The target is the flagellar hook capping protein from Moorella.

Target sequence: MNASSVTATGSGTTATVTSRGLGKDDFLKLLAAQLRNQDPLNPMSNTEFIAQMAQFSALEQMNNLNESFNLVRQELQESMMLQAVSLMGKEVAAVVDDQTLTGTVSKVSWTAEGVMLLVGGQQVPLQAIAEVALPAAPAQTAPAG

Starting minibinder sequence: SAFARYVERLLRRLRRAVRERMRDFDDEVDDAADAAGVPRSDPVIRRARREGRRQFRAFVRQQFREFFEQVRQML

The two are predicted to dock like this:
Amino acid sequence: MNASSVTATGSGTTATVTSRGLGKDDFLKLLAAQLRNQDPLNPMSNTEFIAQMAQFSALEQMNNLNESFNLVRQELQESMMLQAVSLMGKEVAAVVDDQTLTGTVSKVSWTAEGVMLLVGGQQVPLQAIAEVALPAAPAQTAPAG
Amino acid sequence: SAFARYVERLLRRLRRAVRERMRDFDDEVDDAADAAGVPRSDPVIRRARREGRRQFRAFVRQQFREFFEQVRQML
């Protein structure tokens, strides 16, 4: 019977950390269980082992937090791009070097300097936009209101 | 402004994540101490917790510094 070889289906080779099967938290729980059954001839005190586990736990939580920050940074970037795309065809006013530039957004570009808009033949950064309006195709005359 | 409100929402989400990870760390230290039969008040446990919290807070400060730099570059 090859019950020990059944563990190969999980891609893990041992109870140690694998990139696919076990989180660090699961690894630490398995290690704690092993310590309760430790050979008395191999002397590591429970307090020393738990201190090392605390270090691994802190690293795991920092890694998890790093992932949360990366997702938010990506979301912020995607939000800026979507905002720029939503301005296509609209009339805008941009402030560049204390001068106001107005015109219709005819192009959105991703550049090394960030998201850029083509307004009135000039490229301006998205954050320079101060006003946004629909193009000059006015709605039907409204009923008396 | 709408961008400022959006950034505030992201900050609330990040601060919640920080609190949750710190709580998970504290719980894992407690759980491991309990499982090994070591009092949570043991000086070695208290020291390990304090050091892990210190490292975590330093990491958090760096992450927020980078986040605010990204926000600043977008303004």
């Amino acid at each position: 019977m090859n019950a020990s070889s059944v563990t190969a289906t999980g891609s893990g080779t041992t109870a140690t950390v694998t990139s696919r099967g076990l989180g660090k938290d699961d690894f630490l729980k398995l290690l704690a269980a092993q310590l309760r059954n430790q050979d008395p001839l191999n002397p590591m005190s429970n307090t020393e082992f738990i201190a090392q586990m605390a270090q691994f736990s802190a690293l795991e939580q920092m890694n998890n937090l790093n992932e949360s920050f990366n997702l938010v940074r990506q979301e912020l970037q995607e939000s800026m791009m979507l905002q720029a795309v939503s301005l296509m065809g609209k009339e805008v006013a941009a402030v560049v070097d204390d001068q106001t530039l107005t015109g219709t957004v005819s192009k959105v570009s991703w550049t090394a300097e960030g998201v850029m808009l083509l307004v009135g033949g000039q490229q301006v950064p998205l954050q320079a936009i101060a006003e946004v309006a629909l193009p000059a195709a006015p709605a039907q005359t409204a009923p008396a209101g | 402004s709408a961008f400022a409100r959006y950034v505030e929402r992201l900050l609330r989400r990040l601060r919640r994540a920080v609190r949750e990870r710190m709580r998970d760390f504290d719980d894992e230290v407690d759980d491991a101490a309990d499982a090994a039969g070591v009092p949570r008040s043991d000086p070695v446990i208290r020291r390990a917790r304090r050091e892990g919290r210190r490292q975590f807070r330093a990491f958090v400060r760096q992450q927020f510094r980078e986040f605010f730099e990204q926000v600043r570059q977008m303004l």

All structures and binding outcomes here are computed predictions, not laboratory measurements.

## Candidate 1

Can the R13->W/Q55->N/F56->A variant out-bind the starting design?

Prediction: No, it falls far short.

Binder F56 lies against target Q61, M62 and L65, whereas alanine only grazes M62. W13 trades a salt bridge with target E75 for packing against S68 and V72, and binder position 55 stays peripheral. Losing the F56 ring is a plausible cause, though not an isolated one. The start remains our working design.

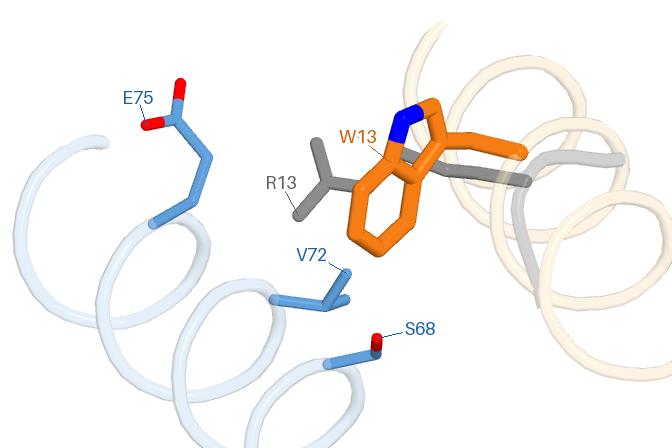
Binder mutation R13->W, with the old side chain gray, the new one orange, and target S68, V72 and E75 blue. Here and below, any dashes link polar atoms that lie close in one sampled model; the discussion ignores those that don't recur across predictions.

## Candidate 2

What happens to affinity when L14->Y/E28->K/F59->I/Q63->W enters the binder?

Prediction: Affinity falls sharply.

The original L14, F59 and Q63 together cover the target helix from M62 to R73, while binder E28 hydrogen-bonds to target S57 and Q61. The variant cannot be placed reliably, so we have no new contacts to explain the fall.

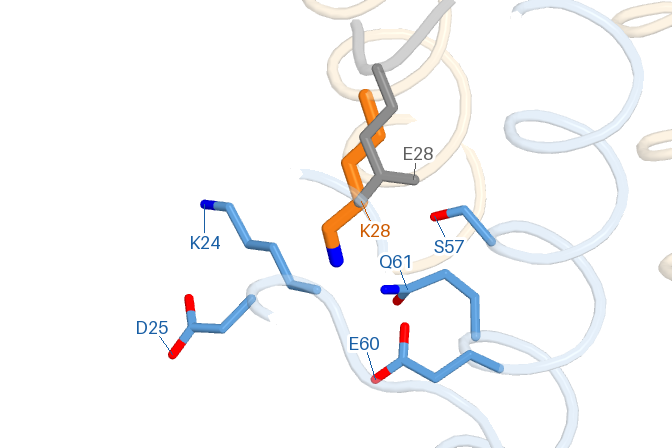
E28->K near target K24, S57, E60 and Q61.

## Candidate 3

Y6->L/L14->F/F59->A: keep or toss?

Prediction: Toss; binding worsens greatly.

Binder Y6 hydrogen-bonds to the backbone of target E75 and rests against L76 and S79. A leucine side chain cannot make that bond, and the other mutations reshape two hydrophobic contacts. With the binding geometry uncertain, these are only possible causes.

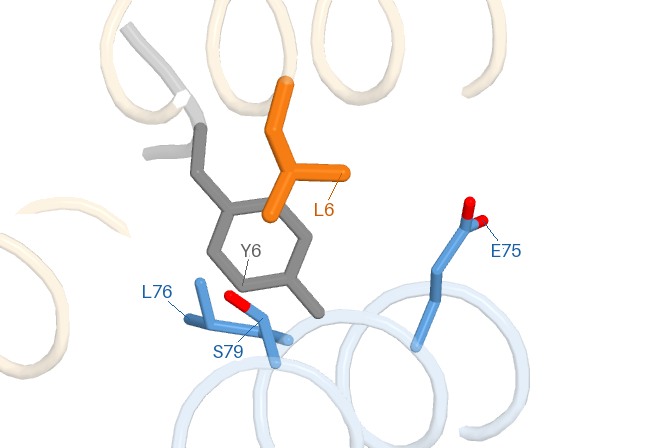
Y6->L beside target E75, L76 and S79.

## Candidate 4

Is R13->S/A35->G/V71->S an upgrade for binding?

Prediction: No, it's a sideways move.

Binder positions 35 and 71 have little contact before or after. Serine 13 gives up the salt bridge to target E75, suggesting that the bridge is dispensable, although new contacts elsewhere with target L76 and R73 may compensate. The working design stays.

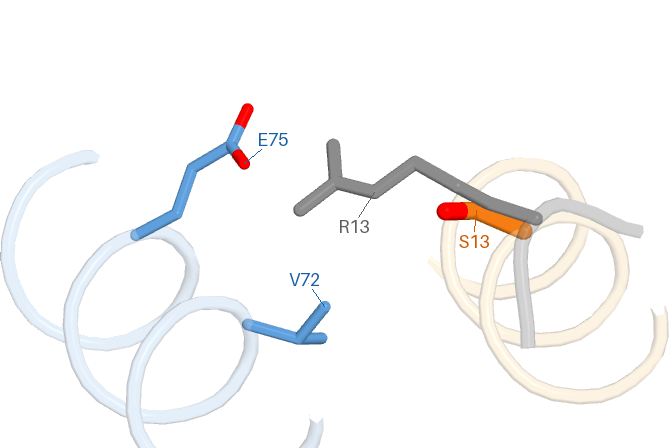
R13->S near target V72 and E75.

## Candidate 5

Can L10->P/V18->L/V38->W out-bind the working design?

Prediction: No, it falls short.

Each site gives something up: P10 loses target V72, L18 only brushes target L65, and W38, in the binder's loop, loses target T47. Proline also lacks the backbone NH that a helix uses for hydrogen bonding, so it may unsettle the binder's first helix.

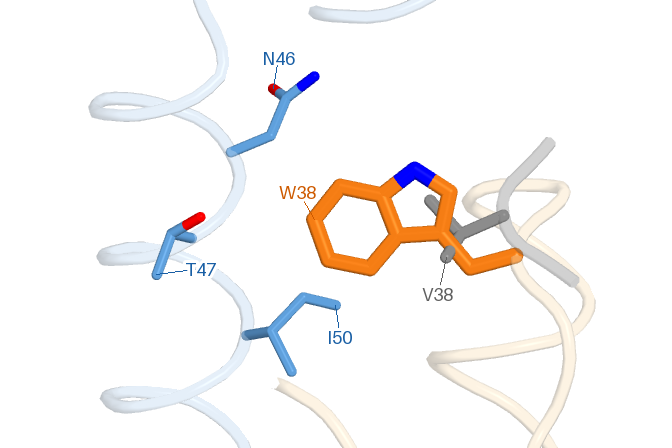
V38->W beside target N46, T47 and I50.

## Candidate 6

How does affinity respond to F25->L/F59->T/M74->Y?

Prediction: Affinity rises.

Binder Y74 keeps target M80 and exchanges L76 for V115, on a strand. The smaller L25 retains target S57 and A58, and T59 retains only target M62, while binder V60 picks up target L65. Reaching the strand may help, but the three mutations share the credit. All enter the working design.

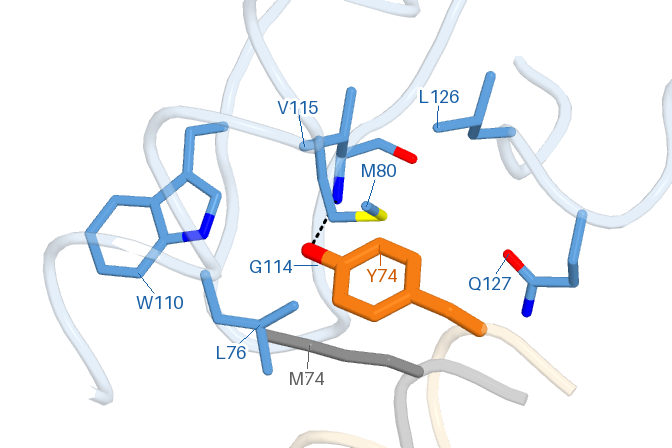
M74->Y among target L76, M80, W110 and V115.

## Candidate 7

L10->V/L25->V/A48->R/V71->L: keep or toss?

Prediction: Toss; binding is far weaker.

Binder L10 meets target V72 and L76, and binder L25 meets target S57 and A58; the other two sites are marginal. Valine is shorter than leucine and less suited to helices, which might matter, but no dependable arrangement of the complex emerges to check this.

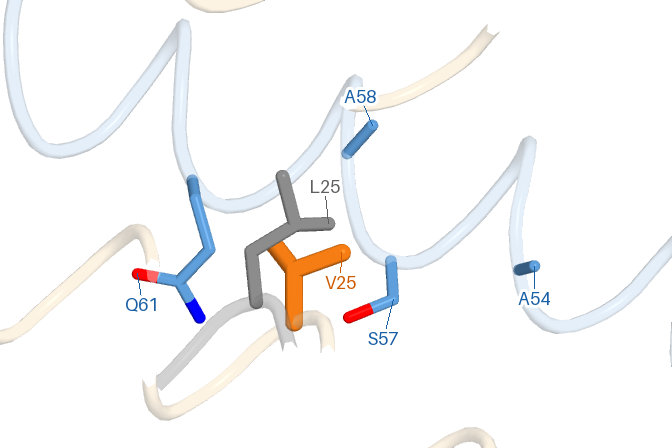
L25->V near target A54, S57, A58 and Q61.

## Candidate 8

Does A17->I/E51->L/F64->D upgrade binding?

Prediction: No, it's a downgrade.

Binder I17 settles against target S68, and position 51 remains without a steady partner. Binder F64 packs with target F69, which aspartate hardly reaches. Replacing an aromatic partner with a charge beside this hydrophobic surface probably outweighs the added contact.

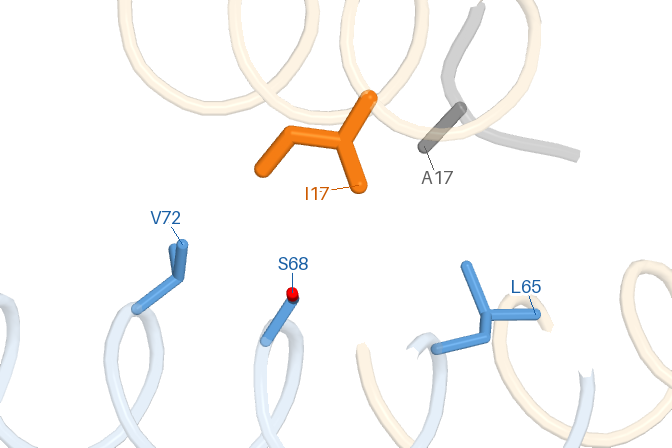
A17->I beside target L65, S68 and V72.

## Candidate 9

Can R13->E/V29->A/T59->A bind more tightly than the working design?

Prediction: No, it binds less tightly.

Binder E13 touches target V72 but puts a negative charge near E75, formerly a salt-bridge partner. A29 loses target A54, while A59 still meets target M62. Since serine at binder position 13 appears tolerated, repulsion or lost packing is a likelier cause than the missing bridge alone.

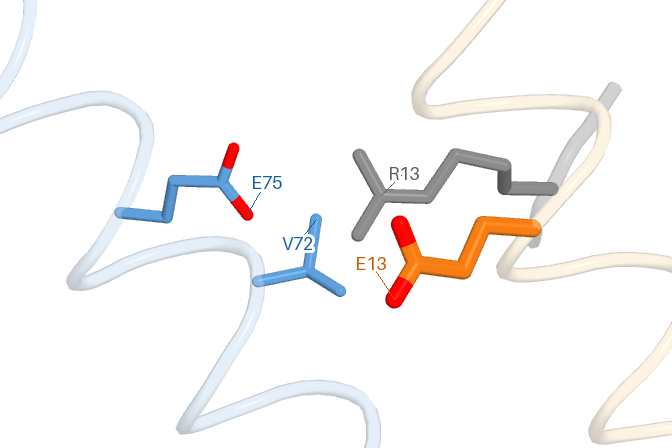
R13->E near target V72 and E75.

## Candidate 10

What happens to affinity with L14->Y/E28->K/I45->V/F64->N?

Prediction: Affinity drops steeply.

In the working design, L14 and F64 both contact target F69, and I45 contacts target I50. The variant's placement is too uncertain to read. L14->Y and E28->K also appear in candidate 2, making them suspects, but we cannot separate their effects.

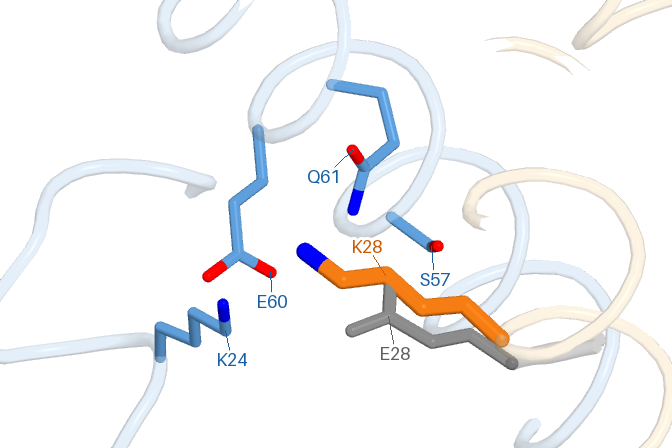
E28->K, with the variant overlaid on the working design's pose, near target K24, S57, E60 and Q61.

## Candidate 11

R21->Q/A35->F/V60->A/Y74->M: keep or toss?

Prediction: Toss; binding worsens.

Binder Q21 swaps a hydrogen bond to target Q61 for one to the L65 backbone, and A60 largely withdraws from target L65. M74 loses target V115 but gains L76, Q77 and Q127, while F35 adds target A32 and F49. With gains offsetting losses, the contacts offer no clear explanation.

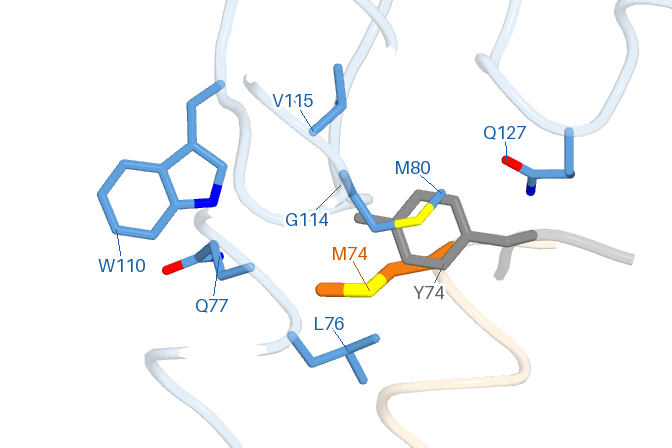
Y74->M among target L76, Q77, M80, V115 and Q127.

## Candidate 12

Is R21->Y/E51->R/Q70->F a binding upgrade?

Prediction: No, it comes out about level.

Binder Y21 preserves arginine's packing and shifts its hydrogen bond from target Q61 to S68. F70 still lies against target R73 and L76 but loses a hydrogen bond to the R73 backbone. Binder position 51 again finds no steady partner. Largely conserved packing may explain the tie, and the working design stands.

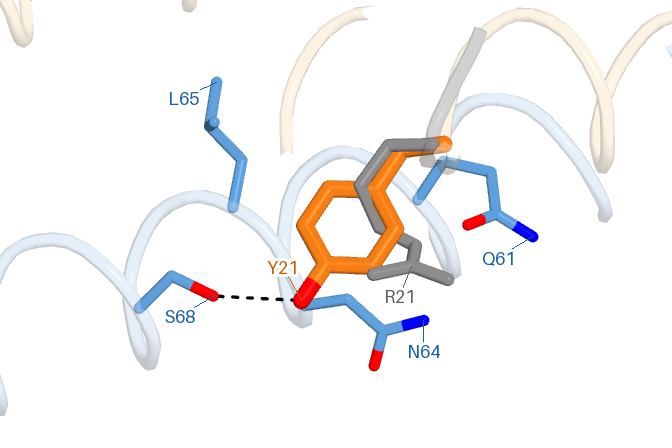
R21->Y beside target Q61, N64, L65 and S68.

## Candidate 13

Can R21->H/A36->F/T59->H/V60->A out-bind the working design?

Prediction: Yes, it can.

Where binder A36 only skims the surface, phenylalanine nestles against target A32, N46, F49 and I50. H21 hydrogen-bonds to target S68 as well as Q61, and H59 adds bonds to target N66 and the M62 backbone. Together, these gains plausibly outweigh A60's reduced contact with target L65. All four mutations carry forward.

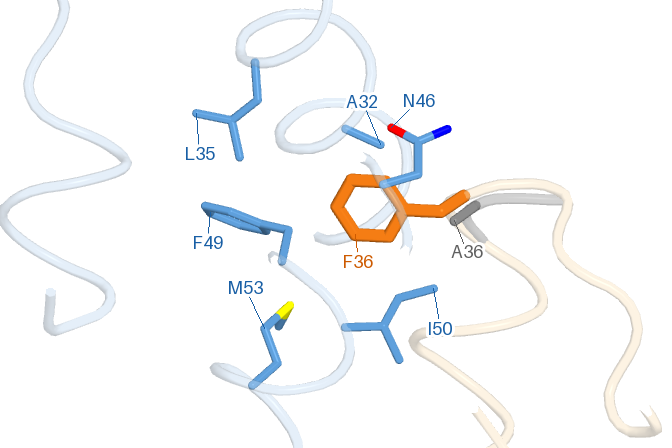
A36->F among target A32, N46, F49 and I50.

## Candidate 14

What does F3->W/Q73->Y/Y74->A do to affinity?

Prediction: Affinity falls.

Binder Y73 loses glutamine's hydrogen bonds with target A112 and Q127 and its packing against E113. A74 keeps target M80 but no longer reaches V115, and W3 shifts from target M80 to L76. A looser hold on the target's loop and strand is a reasonable inference.

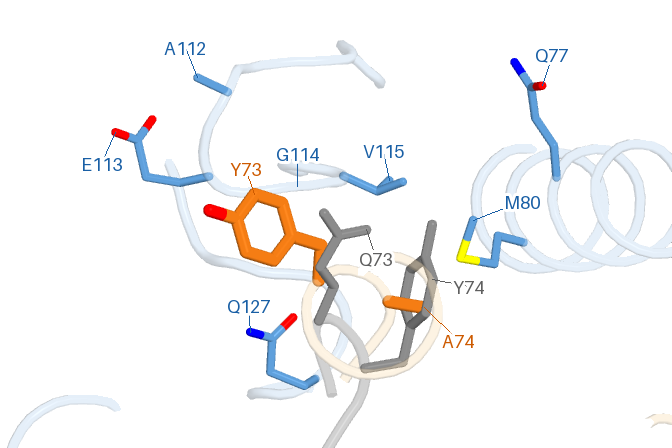
Q73->Y/Y74->A near target M80, A112, E113, V115 and Q127.

## Candidate 15

A32->I/Q70->E/Q73->K: keep or toss?

Prediction: Keep; binding improves.

Binder I32 extends alanine's contact with target I50 to M53 and A54. E70 trades a hydrogen bond to the target R73 backbone for one to Q77, and K73 preserves glutamine's contacts with target A112, E113 and Q127. Fuller hydrophobic packing and the new bond may both contribute. All three join the working design.

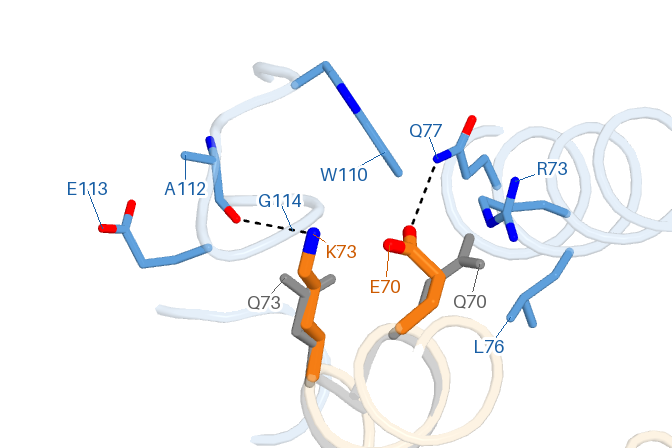
Q70->E/Q73->K near target R73, Q77, A112 and E113.

## Candidate 16

Is Y6->F/F36->M/E66->Y an upgrade for binding?

Prediction: No, it's a step sideways.

Binder F6 loses the hydrogen bond to target E75 but packs more broadly, including against L76 and M80. M36 retains target N46, F49 and I50, exchanging L35 and M53 for A32. Binder position 66 has no steady contact either way. The trades seem to balance, and the working design is unchanged.

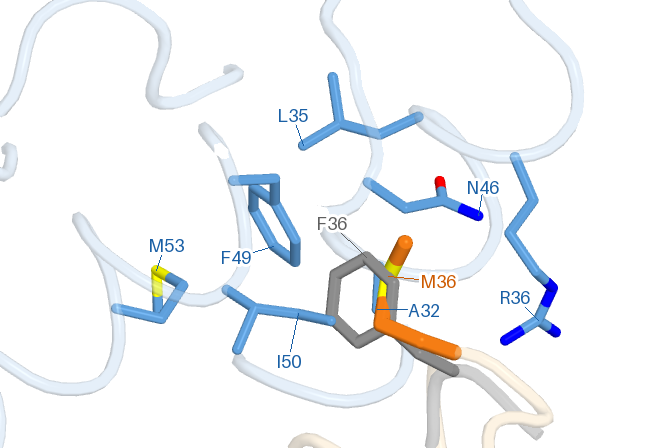
F36->M among target A32, L35, N46, F49, I50 and M53.

## What does this target want?

The best design is candidate 15, which includes the mutations from candidates 6 and 13 and is predicted to bind far better than the start.

Final sequence: SAFARYVERLLRRLRRAVREHMRDLDDEVDDIADAFGVPRSDPVIRRARREGRRQFRAHARQQFREFFEEVRKYL

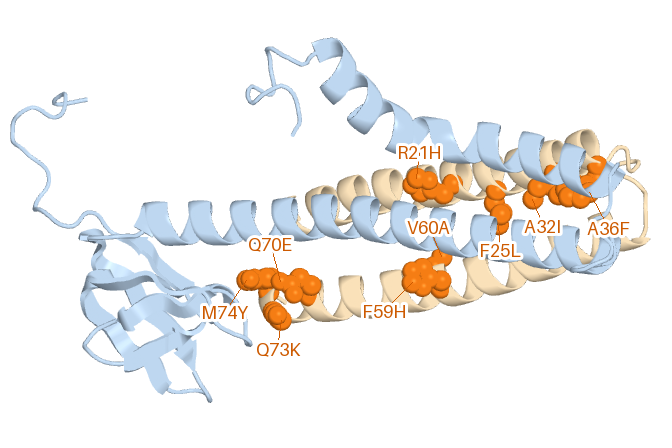
The final complex, with the target pale blue, the binder pale orange, and side chains that differ from the start as orange spheres.

The predictions favor hydrophobic side chains along the target's helical surface. Binder L10, L14, V18, F56, F64 and F67 cover target M62, L65, F69, V72 and L76. Around target F49 and I50, the preference is for more bulk than alanine offers: isoleucine at binder position 32, and phenylalanine or perhaps methionine at 36.

They also favor hydrogen-bonding partners alongside that packing. Binder H21, E28, H59, Q63 and E70 engage target S57, Q61, N66, S68 and Q77. Near the binder's end, glutamine or lysine at 73 meets the target loop at A112, and tyrosine at 74 reaches target V115.

The predictions discourage shrinking binder F56 or Y74, making F64 polar, putting proline at 10 or a negative charge at 13, and pairing an aromatic at 14 with lysine at 28. Because every candidate combines mutations, each of these single-position preferences remains an inference.